The target is an Abi family protein from Gammaproteobacteria.

Target sequence: MGYSRPWTSFSEQLELLKFRGMVVTDEAAALDYLQRVGYYRLSAYWYPFRKFEVVQDNKTGKLSTKAMDEFQPGTQFVDAVHLYLFDKQ

Starting minibinder sequence: NRKYIIIKVRDEETGEVVPVVVSKREFIEIIRKARKKYGEDFSLEEFAEAFYEFLEEKLKKAQ

Computed backbone of the complex, before any changes:
Amino acid sequence: MGYSRPWTSFSEQLELLKFRGMVVTDEAAALDYLQRVGYYRLSAYWYPFRKFEVVQDNKTGKLSTKAMDEFQPGTQFVDAVHLYLFDKQ
Amino acid sequence: NRKYIIIKVRDEETGEVVPVVVSKREFIEIIRKARKKYGEDFSLEEFAEAFYEFLEEKLKKAQ
């Protein structure tokens, strides 16, 4: 048995997203998107749904984040898909 | 389908929270800027840089 497969990697990616709190209602569709689009490209469309606090340094105006890997409650895989599809119109 | 994204920005010294509303179009523009600047497979950190630049400009104009 091989230890590195696209299917194993995509399934592991999906399980990681679920572990971090993402709701996945259609796992087959989610795996298809991970395979076709790629985890890193899709991850940009999930960024605003992460648990984080954006903090502004009042003196410099610079922003930083106290981000966690977890997603906000109720975040769905499909939220990112909707943004991705909107981008590709 | 959401039409906008709300980002809460907290002032580190005062603790005040300013909501920043980002439309889907504005958010996609940030993604497109990151793609142009860093490449198609930009990292989350590279995306965050483009996103923070946008937020800073939006906060500056709001004041």

All structures and effects described here come from a structure prediction model, so real binding may differ.

## Round 1: R2M

R2M replaces an arginine in the binder's N-terminal loop with methionine. The starting design cannot be placed reliably on the target, so the arginine's contacts are unknown. Predicted affinity is essentially unchanged. The variant's placement is also uncertain, and the starting design remains the parent sequence, the best so far and the basis for the next round.

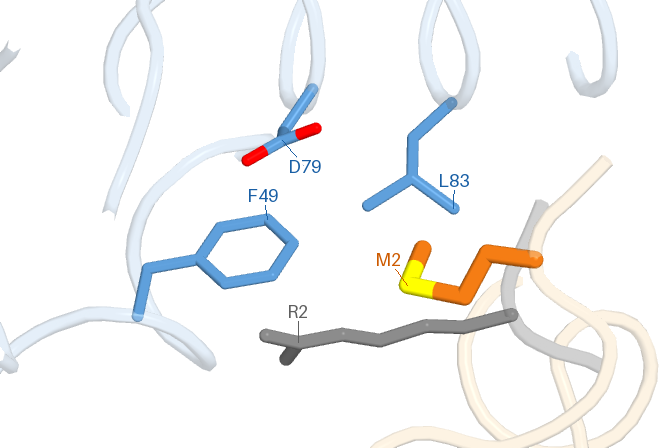
R2M is shown with target F49, D79 and L83, with the old side chain in gray, the new one in orange and target residues in blue. Each close-up shows one of several predicted models, with close polar atoms joined by dashes; the discussion ignores those that don't recur across predictions.

## Round 2: R35W

In the binder's first helix, R35W exchanges an arginine with no known partners for a large aromatic residue. Predicted affinity stays about level. There is still no dependable binding mode, and the substitution is dropped.

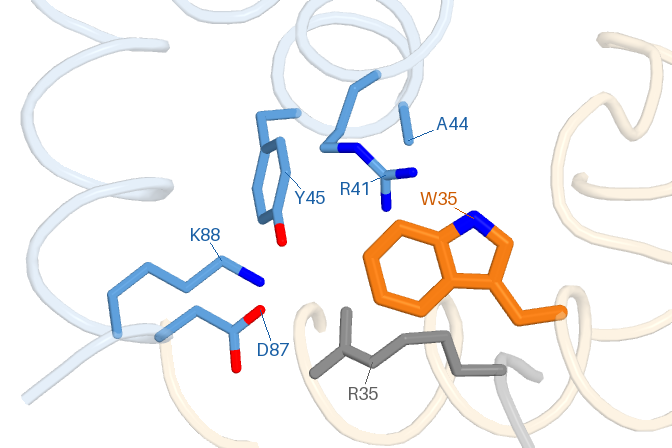
R35W is shown with target R41, A44, Y45, D87 and K88.

## Round 3: N1H

N1H puts histidine in place of the binder's first residue, whose contacts are likewise undefined. This makes no appreciable difference to predicted affinity. The complex remains unresolved, and the parent sequence stands.

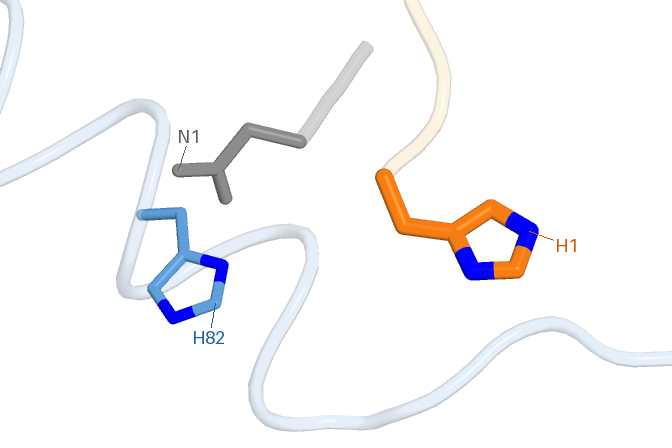
N1H appears with target H82.

## Round 4: R35N

R35N turns the arginine in the first helix into a shorter, neutral asparagine. Predicted affinity decreases, so R35 stays. Without a reliable complex, contacts cannot explain this, and loss of charge alone seems insufficient because tryptophan is tolerated here.

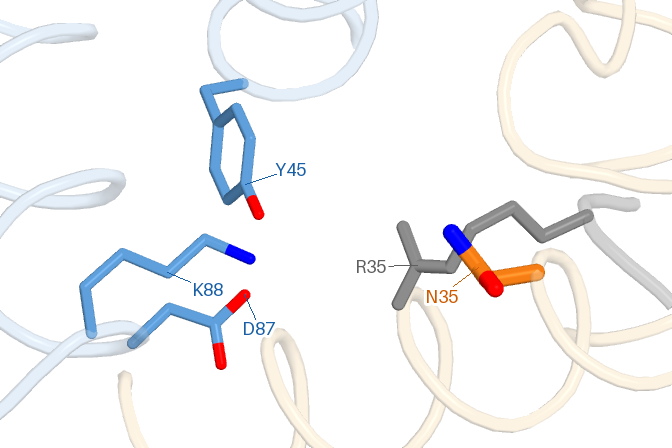
R35N is drawn with target Y45, D87 and K88.

## Round 5: N1T and Y52T

N1T changes the binder's N-terminus, while Y52T replaces a bulky tyrosine in its second helix. Neither old residue has assignable contacts. Predicted affinity increases greatly, and the variant becomes the parent sequence.

The binder now adopts a well-defined position. Its T1 rests against target H82, while T52 packs against target L63 and hydrogen-bonds to target T65. Threonine offers a methyl group and a hydroxyl in little space, and may fit where tyrosine cannot, but this round alone does not separate the two substitutions.

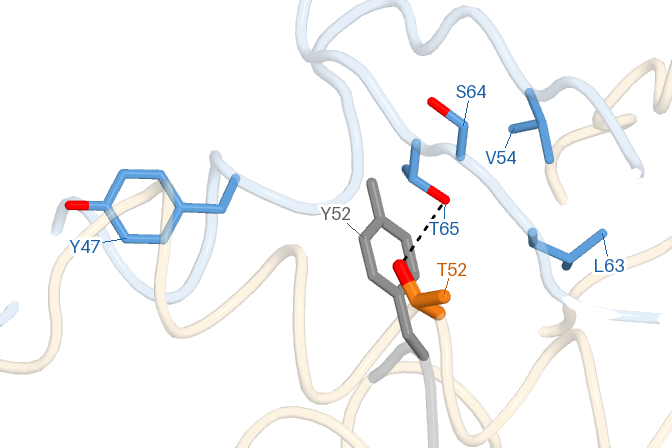
Y52T is shown with target Y47, V54, L63, S64 and T65.

## Round 6: K24I and E56H

K24I replaces a first-helix lysine lying against target L83. E56H replaces a second-helix glutamate that contacts target L63 and hydrogen-bonds to its backbone. Predicted affinity holds steady, and neither is kept.

I24 reaches target F49 as well as L83, but H56 only grazes target G61 and L63. Binder I31 and L55 also lose their respective contacts with target A44 and L63. Gains and losses may cancel.

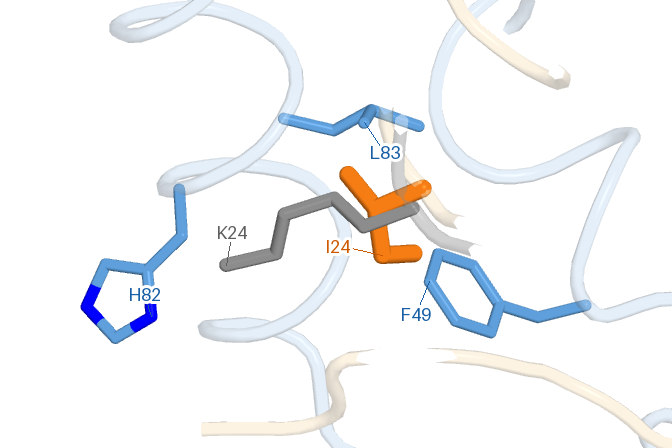
K24I appears with target F49, H82 and L83.

## Round 7: R2K

R2K preserves the charge of a loop residue that touches target F49, hydrogen-bonds to the backbone of target P73 and uses its own backbone to bond with target D79. Predicted affinity barely moves, leaving the parent sequence as it is.

K2 loses the P73 bond, keeps the other interactions and packs against D79, while binder I28 gains contact with target Y45. The P73 bond appears dispensable.

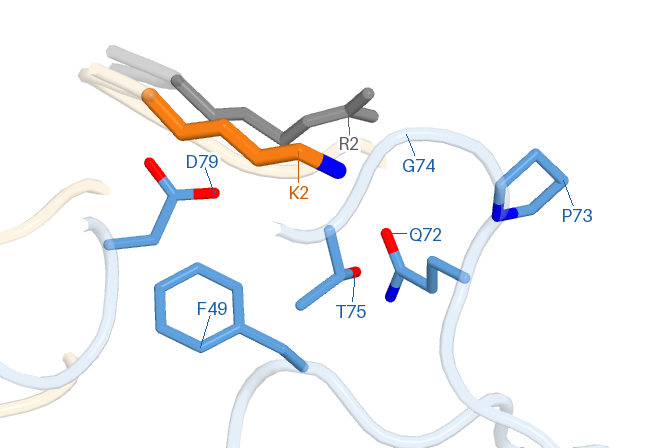
R2K is shown with target F49, Q72, P73, G74, T75 and D79.

## Round 8: I31W and E40V

I31W enlarges a first-helix residue seated on target A44 and Y45. E40V replaces a loop glutamate that brushes target R41 and K88. Together they decrease predicted affinity and are discarded.

W31 keeps the old partners, adds target P48 and D87, and hydrogen-bonds to the A44 backbone, while V40 makes no lasting contact. Binder R32 and F42 gain interactions, but T1, R2 and K24 lose packing. The large ring may shift the binder at the expense of other contacts, although E40V could also contribute.

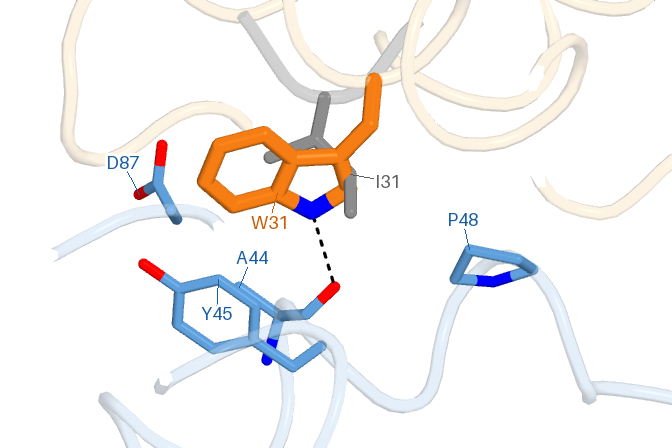
I31W is drawn with target A44, Y45, P48 and D87.

## Round 9: D11Y

D11Y alters a residue in the binder's first strand that touches and hydrogen-bonds to target N58. Predicted affinity is much the same, so D11 is retained. The tyrosine lies against target Q56 instead, and binder L55 loses contact with target L63. The N58 bond seems replaceable.

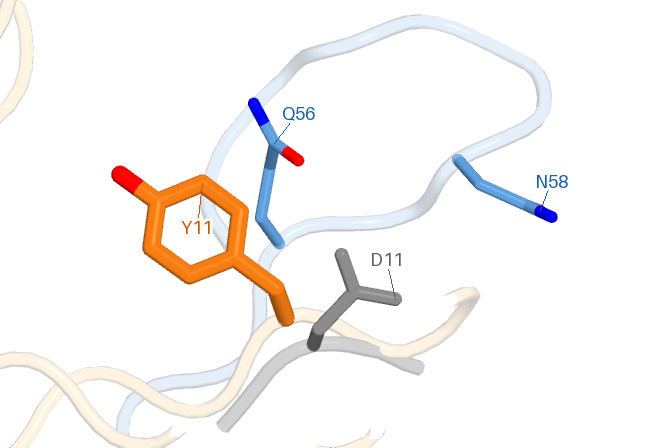
D11Y appears with target Q56 and N58.

## Round 10: I28L and F47A

I28L reshapes a first-helix side chain that meets target L83, F86 and D87. F47A removes a second-helix ring nestled against target Y47, P48 and F52. A large decrease in predicted affinity follows, and the parent sequence stands.

L28 still meets L83 and F86, but A47 no longer engages the target. Despite new packing by binder I7 and A48, interactions made by R10, I31 and R32 disappear. A gap left by the ring is a plausible cause, though the effect of I28L cannot be separated.

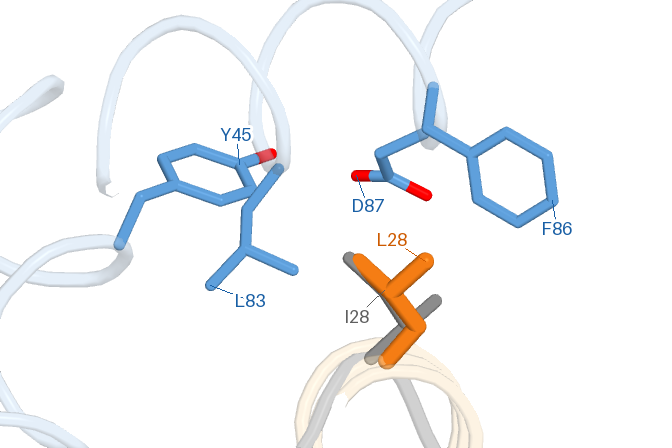
I28L is shown with target Y45, L83, F86 and D87.

## Round 11: F51L

In the second helix, F51L replaces a phenylalanine that leans on target F52. Predicted affinity increases, and the substitution joins the parent sequence.

L51 keeps the same partner. Binder L44 now also reaches target F52, while giving up a backbone hydrogen bond to target Y47. The smaller leucine may let the helix settle more closely around the target's ring.

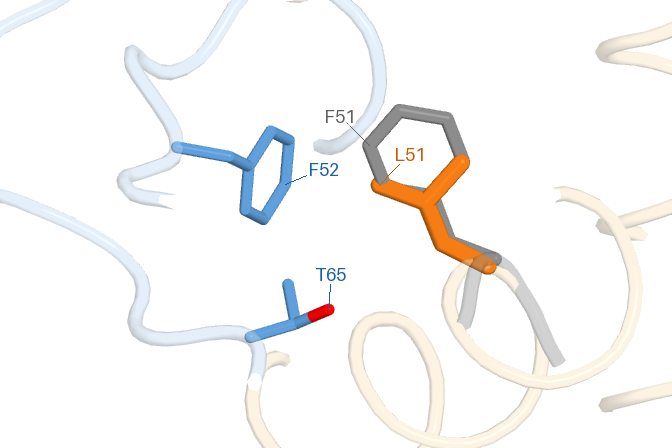
F51L is drawn with target F52 and T65.

## Round 12: T1N

T1N restores the starting residue at the N-terminus, where threonine touches target H82. No real change in predicted affinity results, and T1 stays. The asparagine has no persistent partner, so the H82 contact appears to matter little. This points to Y52T as the main source of the gain in round 5.

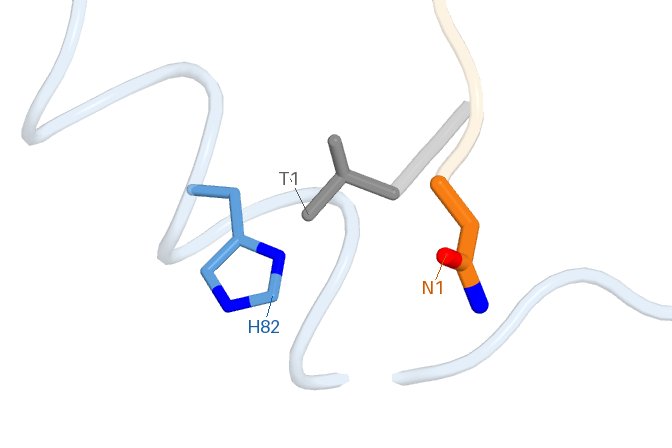
T1N appears with target H82.

## Round 13: R10I and L44P

R10I replaces a strand arginine that forms a salt bridge with target E53 and pairs backbone to backbone with target V54 and Q56. L44P replaces a second-helix leucine contacting target Y47, R50, F52 and A67. Predicted affinity decreases, and the pair is set aside.

I10 preserves the backbone pairing but loses the salt bridge. P44 retains only Y47 and R50, while binder F42 and A48 gain interactions. Either the missing charge pair or proline's shorter reach could account for the result.

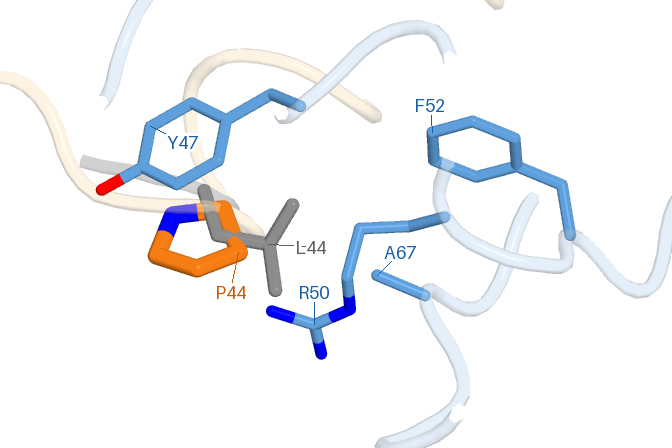
L44P is shown with target Y47, R50, F52 and A67.

## Round 14: L44W

L44W changes only the leucine that sits against target Y47, R50, F52 and A67. Predicted affinity decreases sharply, so L44 remains.

Tryptophan keeps those partners and adds a backbone hydrogen bond to target Y47, with further contacts appearing elsewhere. However, binder F47 separates from target F52, and binder T52 loses its bond to target T65. The extra bulk probably disturbs the seating of the second helix in a way that new contacts cannot repay.

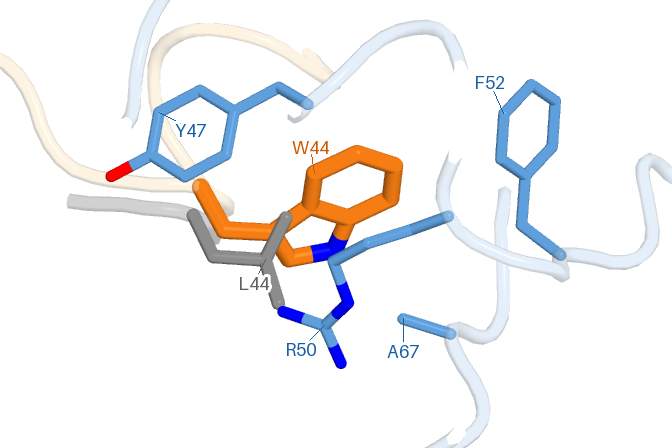
L44W is drawn with target Y47, R50, F52 and A67.

## Round 15: F27D and R32H

In the first helix, F27D replaces a ring resting on target P48. R32H replaces an arginine that forms a salt bridge with target D87 and hydrogen-bonds to its backbone. The pair greatly decreases predicted affinity and is not kept.

The binder can no longer be placed with confidence. A carboxylate beside a nonpolar surface may be costly, and mostly neutral histidine is a poor salt-bridge partner, so either substitution could be responsible.

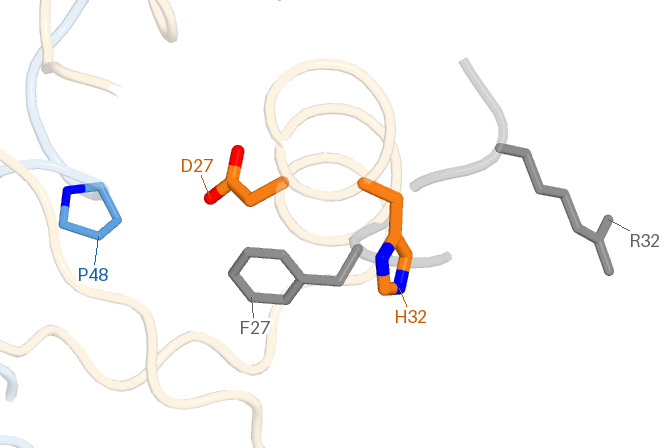
F27D and R32H are shown with target P48, with the old binder overlaid on the new pose.

## Round 16: R2V and E12I

R2V replaces an arginine that here contacts target F49 and D79 and hydrogen-bonds to target P73 and T75. E12I replaces a loop glutamate that touches target V55, pairs with the target's Q56 backbone and lies near its like-charged D57. Predicted affinity is about equal to that of the parent sequence, which is retained.

V2 keeps the packing without the hydrogen bonds. I12 keeps the backbone pairing and packs against V55 and Q56, while binder E13 gains a salt bridge to target K59. These side chains may matter little, or their effects may offset each other.

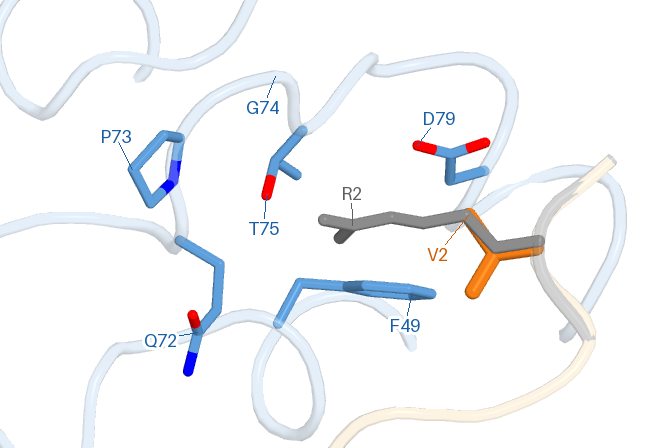
R2V appears with target F49, Q72, P73, G74, T75 and D79.

## Round 17: K3A and F27Q

K3A shortens a loop lysine with no stable target partner, and F27Q puts a neutral amide in place of the ring on target P48. Predicted affinity increases, and both enter the parent sequence.

A3 also lacks a stable partner, whereas Q27 touches target L83 as well as P48. Flexible glutamine may suit this surface without bringing aspartate's charge, but an indirect benefit from K3A remains possible.

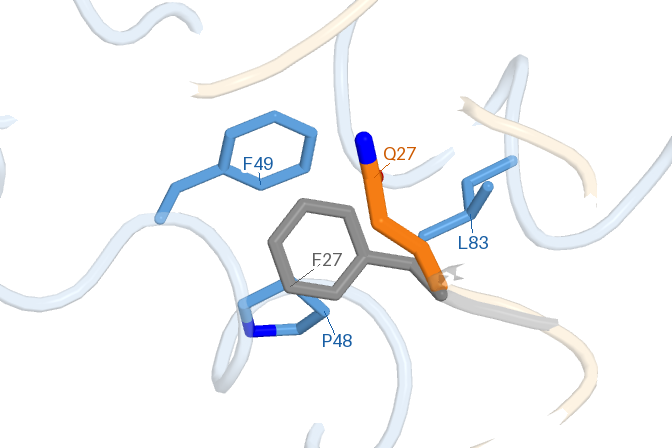
F27Q is shown with target P48, F49 and L83.

## Round 18: K24R and A48F

K24R replaces the lysine lying along target L83 and F86. A48F enlarges a second-helix alanine that only skims target F52 and T65. Predicted affinity decreases steeply, and both are rejected.

R24 keeps the lysine's partners. F48 presses against target F52, T65 and A67, and binder I7 gains contact with F52. Yet binder L44 and F47 lose that ring, and T52 loses its bond to target T65. The resemblance to L44W suggests crowding, although A48F is not tested alone.

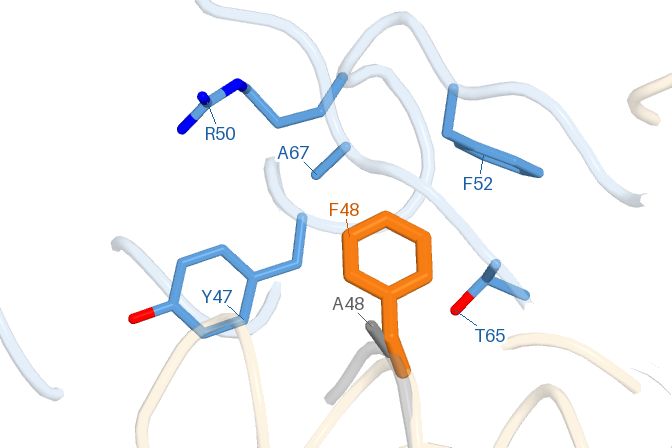
A48F is drawn with target Y47, R50, F52, T65 and A67.

## Round 19: R2M and I28V

R2M replaces the arginine now touching target F49 and hydrogen-bonding to target P73, G74 and T75. I28V trims a side chain contacting target Y45, L83, F86 and D87. Predicted affinity is effectively unchanged, and the parent sequence stays.

M2 makes no sustained contact, V28 loses Y45, and binder T1 leaves target H82. These interactions appear to contribute little.

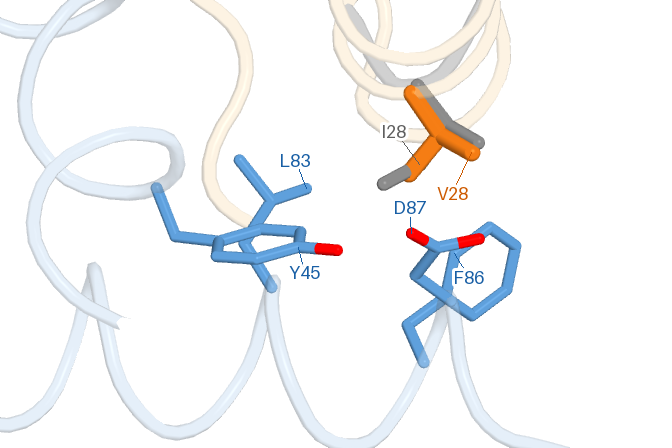
I28V appears with target Y45, L83, F86 and D87.

## What the predictions favor

The best design carries N1T, K3A, F27Q, F51L and Y52T. Its interface is confidently modelled, and its predicted affinity is far above that of the start.

Final sequence: TRAYIIIKVRDEETGEVVPVVVSKREQIEIIRKARKKYGEDFSLEEFAEALTEFLEEKLKKAQ

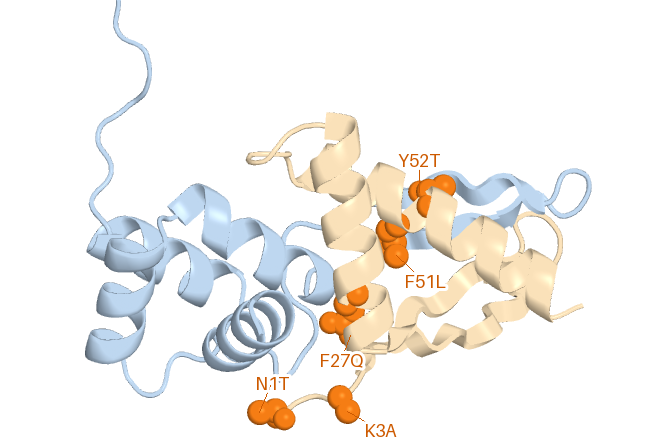
The final complex shows the target in pale blue and the binder in pale orange, with side chains that differ from the start as orange spheres.

The predictions favor a closely fitted second helix. Binder L44, F47 and L51 gather around target F52, with L44 and F47 also covering target Y47. Leucine is preferred to tryptophan at 44 and to phenylalanine at 51. Paired substitutions suggest keeping an aromatic ring at 47 and a small residue at 48. Position 52 favors a compact threonine that meets target L63 and hydrogen-bonds to target T65.

In the first helix, the favored design has medium-sized hydrophobic residues at 28 and 31, neutral glutamine at 27, and arginines at 32 and 35 that pair with target D87. Binder residues 10 and 12 bond through their backbones to the target strand at V54 and Q56, and R10 adds a salt bridge to target E53. Most of these preferences rest on paired substitutions and are less certain. Binder positions 1, 2, 11 and 12 tolerate the alternatives tried.

The predictions caution against bulky rings at binder position 44 and probably at 31 and 48, and more tentatively against negative charge at 27, proline at 44 or loss of the arginines at 10 and 32. Above all, they favor side chains that fill the available space while leaving their neighbors' contacts intact.